Designing a minibinder against MraZ

A phenylalanine jutted from a helix of MraZ, a transcriptional regulator from the Bacteroidota/Chlorobiota group, and a 63-residue minibinder gathered hydrophobic side chains around its ring. All structures and binding outcomes described here came from computer prediction, and none was measured.

The target sequence: MFNKIRRLTVVSSFKGSFNYTVDNKGRINIPAKMRKNLSPEANNAFVITRGFENCIFVYPNDEWMKREAEIGNLQQTNPKDRYFTRMMMQYATDAELDGQYRIVLPKELIQYANIENEVFILGAYDRIEIWNPNEYKKYLDSQQEDYLTVASKIFEKKD

The starting binder: GLTPEERDQRIWRLFWFVMDLLHAIRIVQENNPPGDPGAQAEIASLQAQIKAALDEVEELREQ

In silico complex, binder last:
């Protein structure tokens, strides 16, 4: 057993946020500040998939392979495990940085994220997230109510 | 009920929840000696949660 706590070593780490646009062929630039934090082990390659919300997750290829390895612990003879695996792999798409430091977003993901022209690109530690700015605002608005509710309960119980 | 879009999004969130549970199992395995009874109990609990989540996916698909 080499490492007791794996989360201490993340080879690519992304932070910050940027307002960019997507072009008519579905291409977006990856911000230079994020590219500087991309590990050589990613080999300028990413895996792009659907996010938790209506957004796009962009993982360095080596980070995504860790996720694939974990899927390998499932029983493929089990129909539900097989359906889960099929769906997770179906929406994952390989992408490479081109000579202008862009990646191509598949049309299916652009539609899933409701992206039109403007994109909000943010670093989410082990991945990059790509959002329609209005979808991100809707998400934040929904979290504000939940936060106030939870904080209320926590402070009342302190007595 | 859920609209078809809300159902599909809930299914997708359940799939990502299963990904988190698989990761948690790996962490328990890496942080404990093989055969540790506490670790085995925790892994079994996580596996039951995976099964429950995938069962919920099937229920949602039947709507």
């Amino acid at each position: 057993m080499f490492n007791k706590i794996r989360r201490l070593t993340v080879v690519s780490s992304f932070k910050g946020s940027f307002n960019y646009t997507v072009d008519n062929k579905g291409r977006i630039n990856i911000p230079a500040k994020m590219r500087k934090n991309l590990s050589p082990e990613a080999n300028n390659a990413f895996v792009i998939t659907r996010g938790f919300e209506n957004c796009i997750f962009v993982y360095p290829n080596d980070e995504w392979m860790k996720r694939e390895a974990e899927i390998g612990n499932l029983q493929q003879t089990n129909p539900k495990d097989r359906y889960f695996t099929r769906m997770m792999m179906q929406y994952a798409t390989d992408a490479e940085l081109d000579g202008q430091y862009r990646i191509v977003l598949p049309k299916e993901l652009i539609q899933y994220a409701n992206i039109e022209n403007e994109v909000f690109i943010l670093g989410a530690y082990d991945r990059i997230e790509i959002w329609n700015p209005n979808e991100y605002k809707k998400y934040l608005d929904s979290q504000q109510e939940d936060y106030l509710t939870v904080a209320s309960k926590i402070f009342e119980k302190k007595d | 009920g859920l609209t078809p879009e809300e159902r599909d999004q809930r299914i997708w969130r359940l799939f990502w929840f299963v990904m988190d549970l698989l990761h948690a199992i790996r962490i328990v395995q890496e942080n404990n000696p093989p055969g540790d009874p506490g670790a085995q109990a925790e892994i079994a609990s996580l596996q039951a949660q995976i099964k429950a989540a995938l069962d919920e996916v099937e229920e949602l698909r039947e709507q």

That ring was the target's Phe84. The binder's first helix surrounded it with Phe15, Val18, Met19 and Leu22, and set Trp12 and Trp16 beside the target's Arg50 and Met88. The second helix met the target's Lys80 and Tyr83. Each trial made one or more replacements in the best design so far, called the reference, and was judged against it.

The first trial changed binder phenylalanine 15 to leucine. Relative to the starting design, predicted affinity was raised. Leucine kept the contacts with the target's Tyr83, Phe84 and Met87 and gave up Met88, while the binder's His23 settled against the target's Lys66 and Arg67. The smaller side chain may have let the helix seat more comfortably. Leu15 was carried forward.

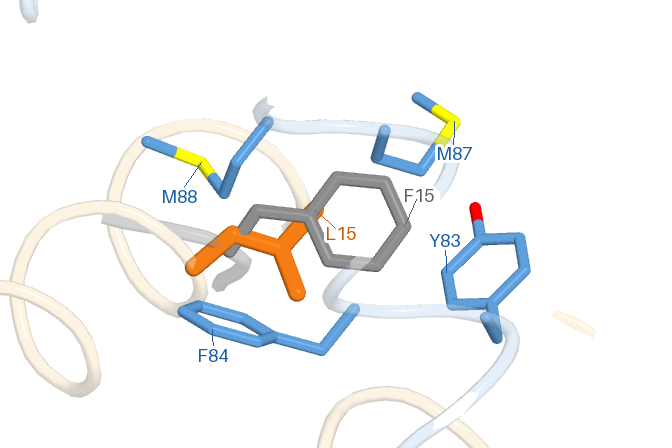
Phenylalanine 15 to leucine, with the old side chain gray, the new one orange, and the target's Tyr83, Phe84, Met87 and Met88 blue. These views use one predicted model apiece and draw its polar contacts as dashes; some don't hold up in repeat predictions, and the text doesn't count them.

Next came binder alanine 24 to glutamate, which tended to leave predicted binding alone. Neither side chain made lasting contact with the target, so the new charge apparently had little to act on. The reference kept its alanine.

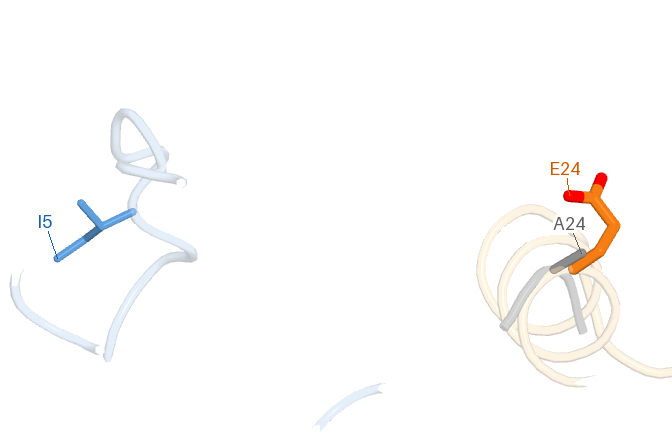
Alanine 24 to glutamate, shown with the target's Ile5.

The prediction for binder glycine 38 to alanine was that it strengthened binding. Glycine had no stable target contact, and alanine only grazed the target's Ile5. However, the binder's Val28 now met the target's Ile5 and Arg6, and binder Asn31 hydrogen-bonded to the backbone of target Arg7. Alanine favors a helix more than glycine does, so it may have steadied this end of the binder. Ala38 joined the reference.

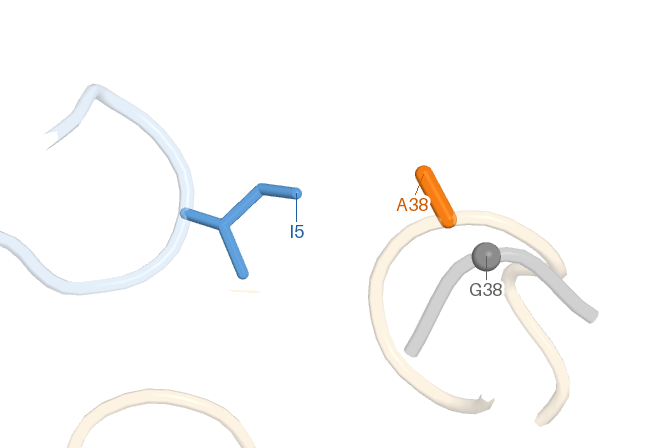
Glycine 38 to alanine, beside the target's Ile5.

For the binder pairing leucine 22 to serine with asparagine 31 to aspartate, computed affinity declined sharply. Ser22 hydrogen-bonded to the target's Glu70 but abandoned its Leu74 and Phe84. Asp31, whose side chain lacks asparagine's hydrogen bond donor, lost the link to the target's Arg7 backbone, and the binder shifted position. This trial alone could not divide the blame.

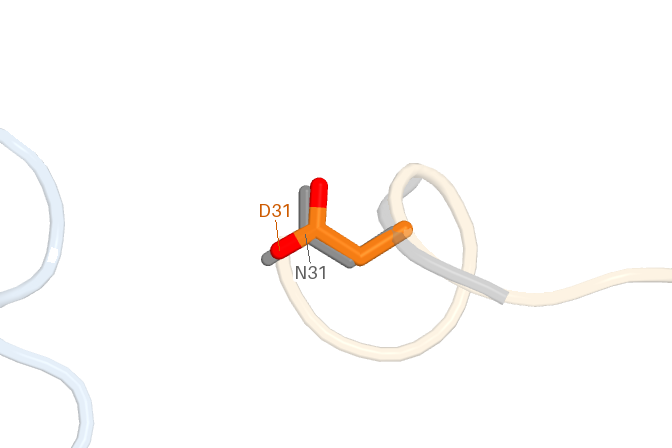
Asparagine 31 to aspartate, with the old binder overlaid on the new pose and no target residue near enough to draw.

With binder leucine 22 to serine alone, modelled engagement of the target waned steeply. Serine still touched the target's Glu70 but did not reach Leu74 or Phe84. This replacement was thus enough for a large loss, probably because a small polar group left those hydrophobic residues poorly covered.

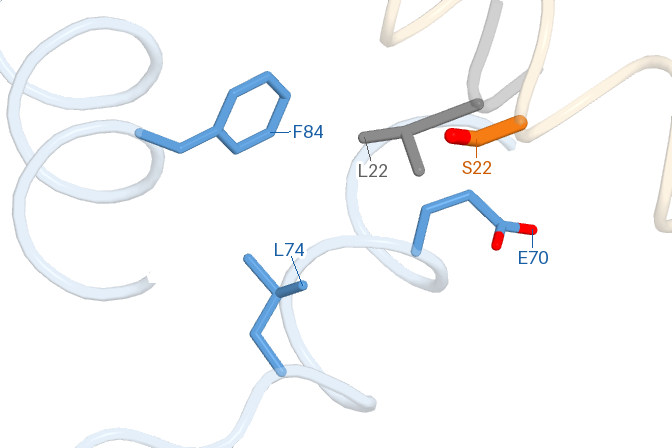
Leucine 22 to serine, with the target's Glu70, Leu74 and Phe84.

By the model's reckoning, changing isoleucine 27 to valine made a weaker binder than the reference. Isoleucine had rested against the target's loop at Arg6, Arg7 and Leu8, whereas valine held no steady contact. The two differ by a single carbon, which suggested that reach mattered here.

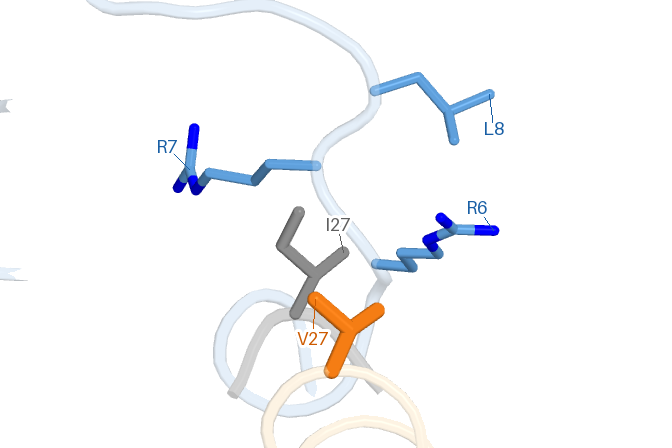
Isoleucine 27 to valine, with the target's Arg6, Arg7 and Leu8.

Another trial changed binder tryptophan 12 to phenylalanine. Relative to the reference, predicted affinity was greatly lowered. The new ring still lay against the target's Arg50, Met88 and Tyr91 and added Phe52, but the hydrogen bond to the target's Gly51 backbone vanished and the binder moved. Tryptophan's larger ring and its NH group seemed to help fix the helix in place.

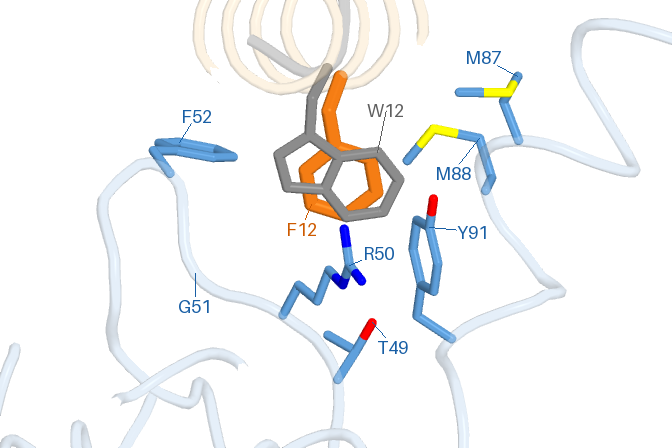
Tryptophan 12 to phenylalanine, among target residues including Arg50, Gly51, Phe52, Met88 and Tyr91.

Then came binder leucine 22 to isoleucine, which tended to worsen predicted binding. Isoleucine kept the target's Glu70 and Phe84 but missed Leu74, and the binder's Arg26 lost its salt bridge to Glu70. The penalty was milder than serine's, suggesting that both hydrophobic character and leucine's particular shape counted.

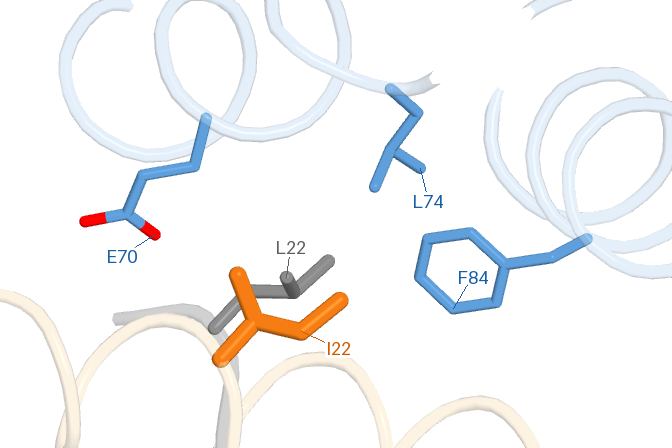
Leucine 22 to isoleucine, with the target's Glu70, Leu74 and Phe84.

Changing binder arginine 61 to methionine was predicted to weaken binding severely. Both side chains leaned on the target's Tyr83, so the local contacts did not explain the result. Far along the interface, the binder's Ile27 let go of the target's Arg6, Arg7 and Leu8.

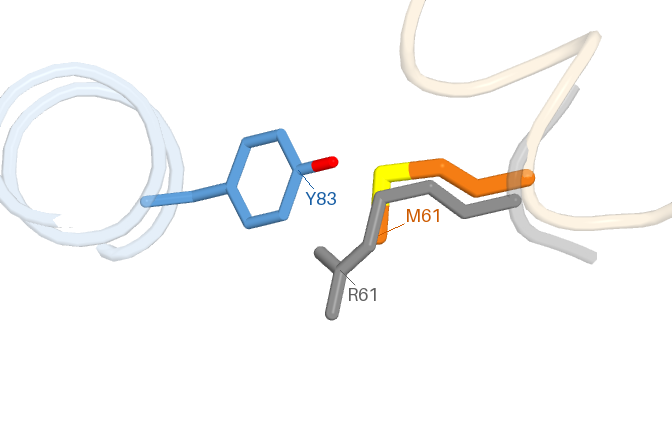
Arginine 61 to methionine, beside the target's Tyr83.

For binder arginine 13 to leucine, computed affinity declined. Leucine pressed against the target's Phe52, which arginine had only brushed. Meanwhile binder Trp16 lost its hydrogen bond to the target's Arg50 backbone, and binder Leu15 left the target's Tyr83. The added contact may have come at the expense of better ones.

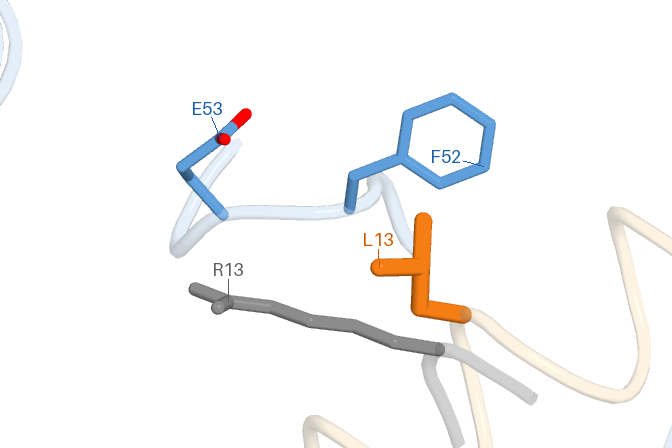
Arginine 13 to leucine, with the target's Phe52 and Glu53.

With binder tryptophan 12 to methionine, predicted engagement waned drastically. Methionine touched the target's Phe52 but surrendered Arg50, Met88, Tyr91 and the Gly51 hydrogen bond. A flexible hydrophobic chain, like the smaller ring before it, appeared unable to stand in for tryptophan.

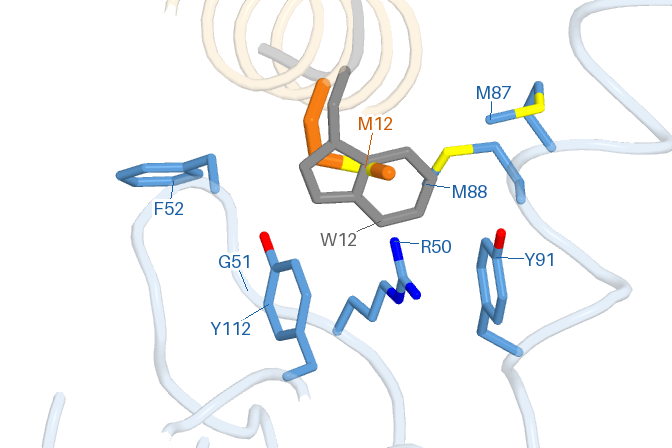
Tryptophan 12 to methionine, among target residues including Arg50, Gly51, Phe52, Met88 and Tyr91.

By the model's reckoning, isoleucine 11 to tyrosine together with arginine 13 to valine gave a far weaker binder. Position 11 skimmed the target's Tyr83 before and after, while Val13 made firmer contact with the target's Phe52. The binder's Gln9 lost its hydrogen bonds to the target's Phe52 backbone and Tyr112. This echoed leucine at position 13, although the tyrosine could also have been responsible.

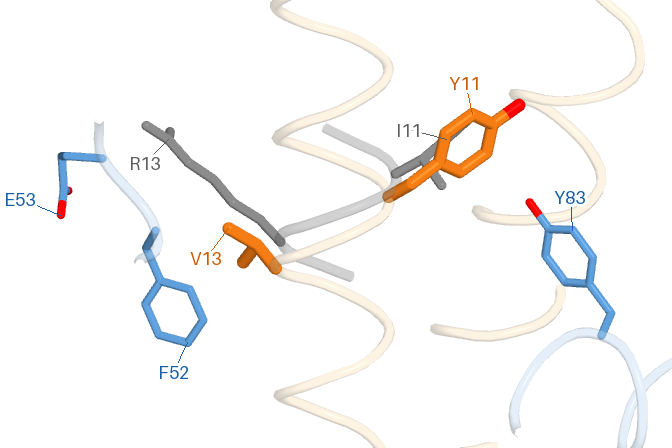
Arginine 13 to valine and isoleucine 11 to tyrosine, with the target's Phe52, Glu53 and Tyr83.

The next trial combined binder asparagine 32 to proline with glutamate 58 to glutamine. Predicted affinity was neither appreciably raised nor lowered. In the binder's loop, Pro32 gave up asparagine's packing and backbone hydrogen bond with the target's Ile5. Gln58 stayed against the target's Lys80 without the salt bridge. Those interactions seemed dispensable, unless opposing effects cancelled, and neither replacement was kept.

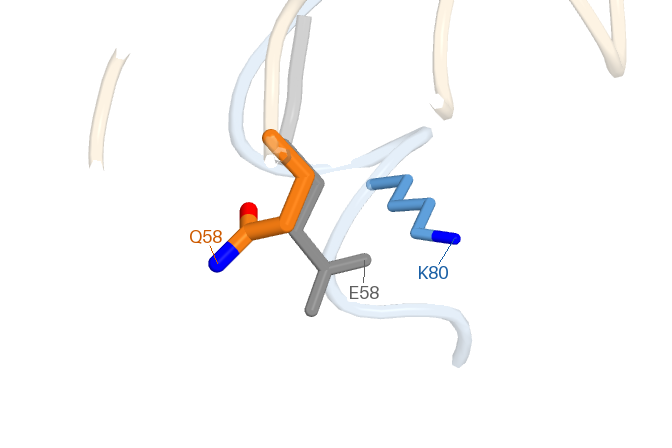
Glutamate 58 to glutamine, beside the target's Lys80.

Then came binder valine 57 to glutamine, which worsened predicted binding by a wide margin. Valine had sat against the target's Tyr83, but glutamine scarcely met it, and the binder's Leu15 lost that ring too. A compact nonpolar side chain probably suited this aromatic surface better than a longer polar one.

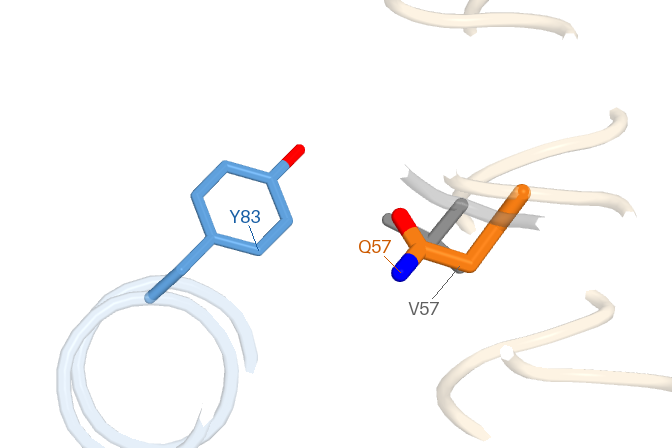
Valine 57 to glutamine, beside the target's Tyr83.

The prediction for binder isoleucine 25 to methionine with glutamine 29 to arginine was that the pair strengthened binding. Position 25 had no lasting target contact in either form. Gln29 had none either, but Arg29 formed a salt bridge with the target's Glu70. Elsewhere, binder Trp12 gained a hydrogen bond to the target's Tyr112. The new charge pairing was a plausible cause, though it was not tested alone. Both replacements entered the reference.

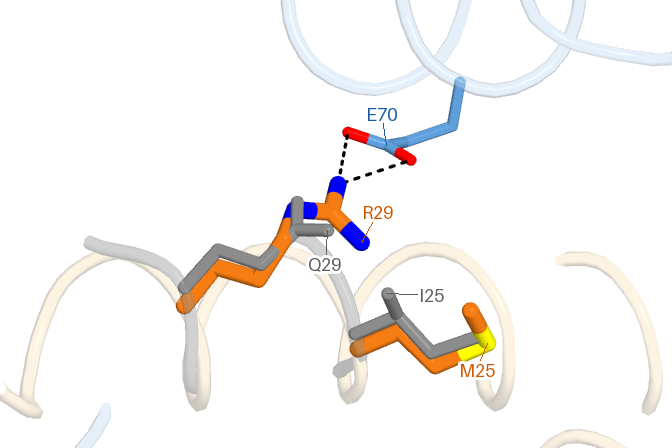
Glutamine 29 to arginine and isoleucine 25 to methionine, with the target's Glu70.

For the binder carrying leucine 15 to methionine and isoleucine 27 to leucine, computed affinity declined steeply. Met15 retained the target's Tyr83, Phe84 and Met87, while Leu27 kept the target's Arg6 but lost Leu8. The binder's Leu22 also parted from the target's Leu74. Both replacements preserved hydrophobic character, so shape at one or both positions was the likelier problem.

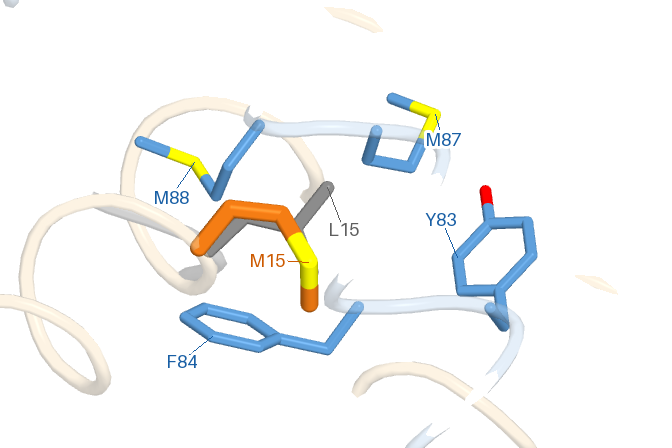
Leucine 15 to methionine, with the target's Tyr83, Phe84, Met87 and Met88.

With binder leucine 15 to phenylalanine and asparagine 31 to tryptophan, modelled engagement waned greatly. Phe15 regained the target's Met88, and Trp31 lay across the target's Arg7 and Leu8 in place of the hydrogen bond to the Arg7 backbone. Phenylalanine had already fared worse than leucine at position 15, so it probably contributed, but tryptophan's share remained unknown.

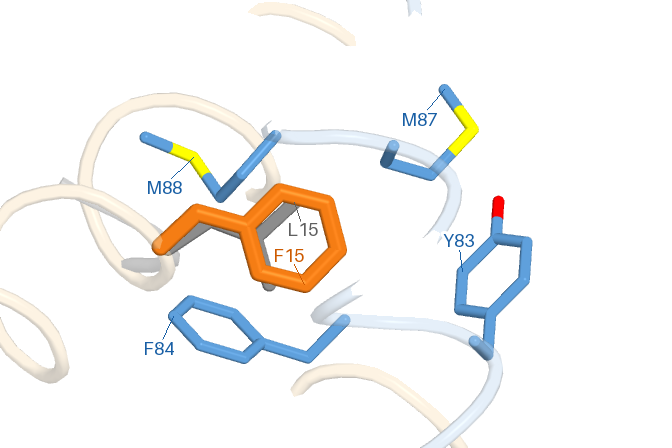
Leucine 15 to phenylalanine, with the target's Tyr83, Phe84, Met87 and Met88.

By the model's reckoning, arginine 26 to lysine plus isoleucine 27 to lysine made a much weaker binder. Lys26 still touched the target's Glu70 but lost the salt bridge and the contact with the target's Lys66. Lys27 lost isoleucine's hold on the target's Arg6 and Leu8, perhaps because a positive charge suited that basic loop poorly. Either replacement could have driven the loss.

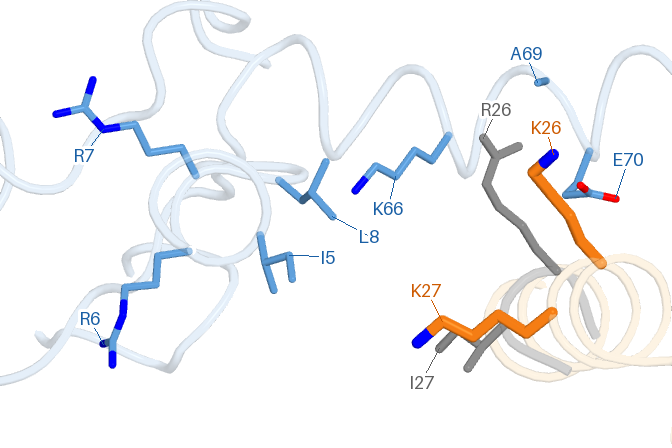
Arginine 26 to lysine and isoleucine 27 to lysine, with target residues including Arg6, Arg7, Leu8, Lys66 and Glu70.

A further trial changed binder histidine 23 to arginine. Relative to the reference, predicted affinity was sharply lowered. Histidine had nestled against the target's Lys66 and Arg67. Arginine touched the target's Arg67 and Glu70, but brought its positive charge close to both basic residues, making repulsion a likely explanation.

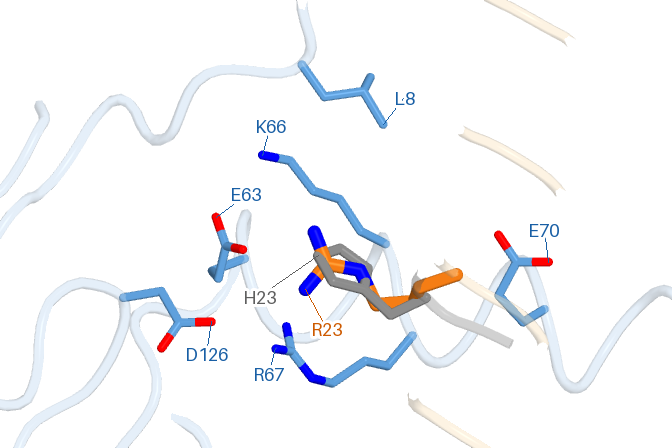
Histidine 23 to arginine, with target residues including Glu63, Lys66, Arg67 and Glu70.

The best design overall carried phenylalanine 15 to leucine, isoleucine 25 to methionine, glutamine 29 to arginine and glycine 38 to alanine. It was predicted to bind far better than the start, and its interface was modelled with confidence.

The final binder: GLTPEERDQRIWRLLWFVMDLLHAMRIVRENNPPGDPAAQAEIASLQAQIKAALDEVEELREQ

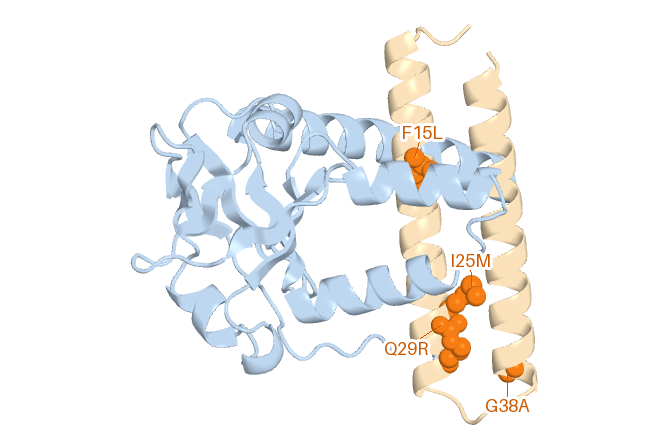
The final complex, with the target pale blue, the binder pale orange, and side chains that differ from the start as orange spheres.

The predictions favored a closely fitted hydrophobic core. At binder position 12, they preferred tryptophan, which both packed and hydrogen-bonded to the target's backbone. Around the target's Phe84, they preferred leucine at binder positions 15 and 22. Binder Trp16, Val18 and Met19 also lay in this core but were never varied. Against the target's Tyr83, binder Val57 and Arg61 each did far better than the alternative tried.

Beyond the core, the predictions favored binder Ile27 against the target's N-terminal loop and a helix-friendly alanine at binder position 38. Charge appeared to need careful placement: the best design paired its Arg26 and Arg29 with the target's Glu70, yet kept the largely neutral His23 beside the target's Lys66 and Arg67.

The changes to avoid in the binder, by these predictions, were smaller or differently branched side chains at position 22, a shorter one at 27, loss of tryptophan at 12, arginine at 23, glutamine at 57, and hydrophobic substitutes for the arginines at 13 and 61. Added contact was no guarantee of better predicted binding, and even conservative replacements could be costly.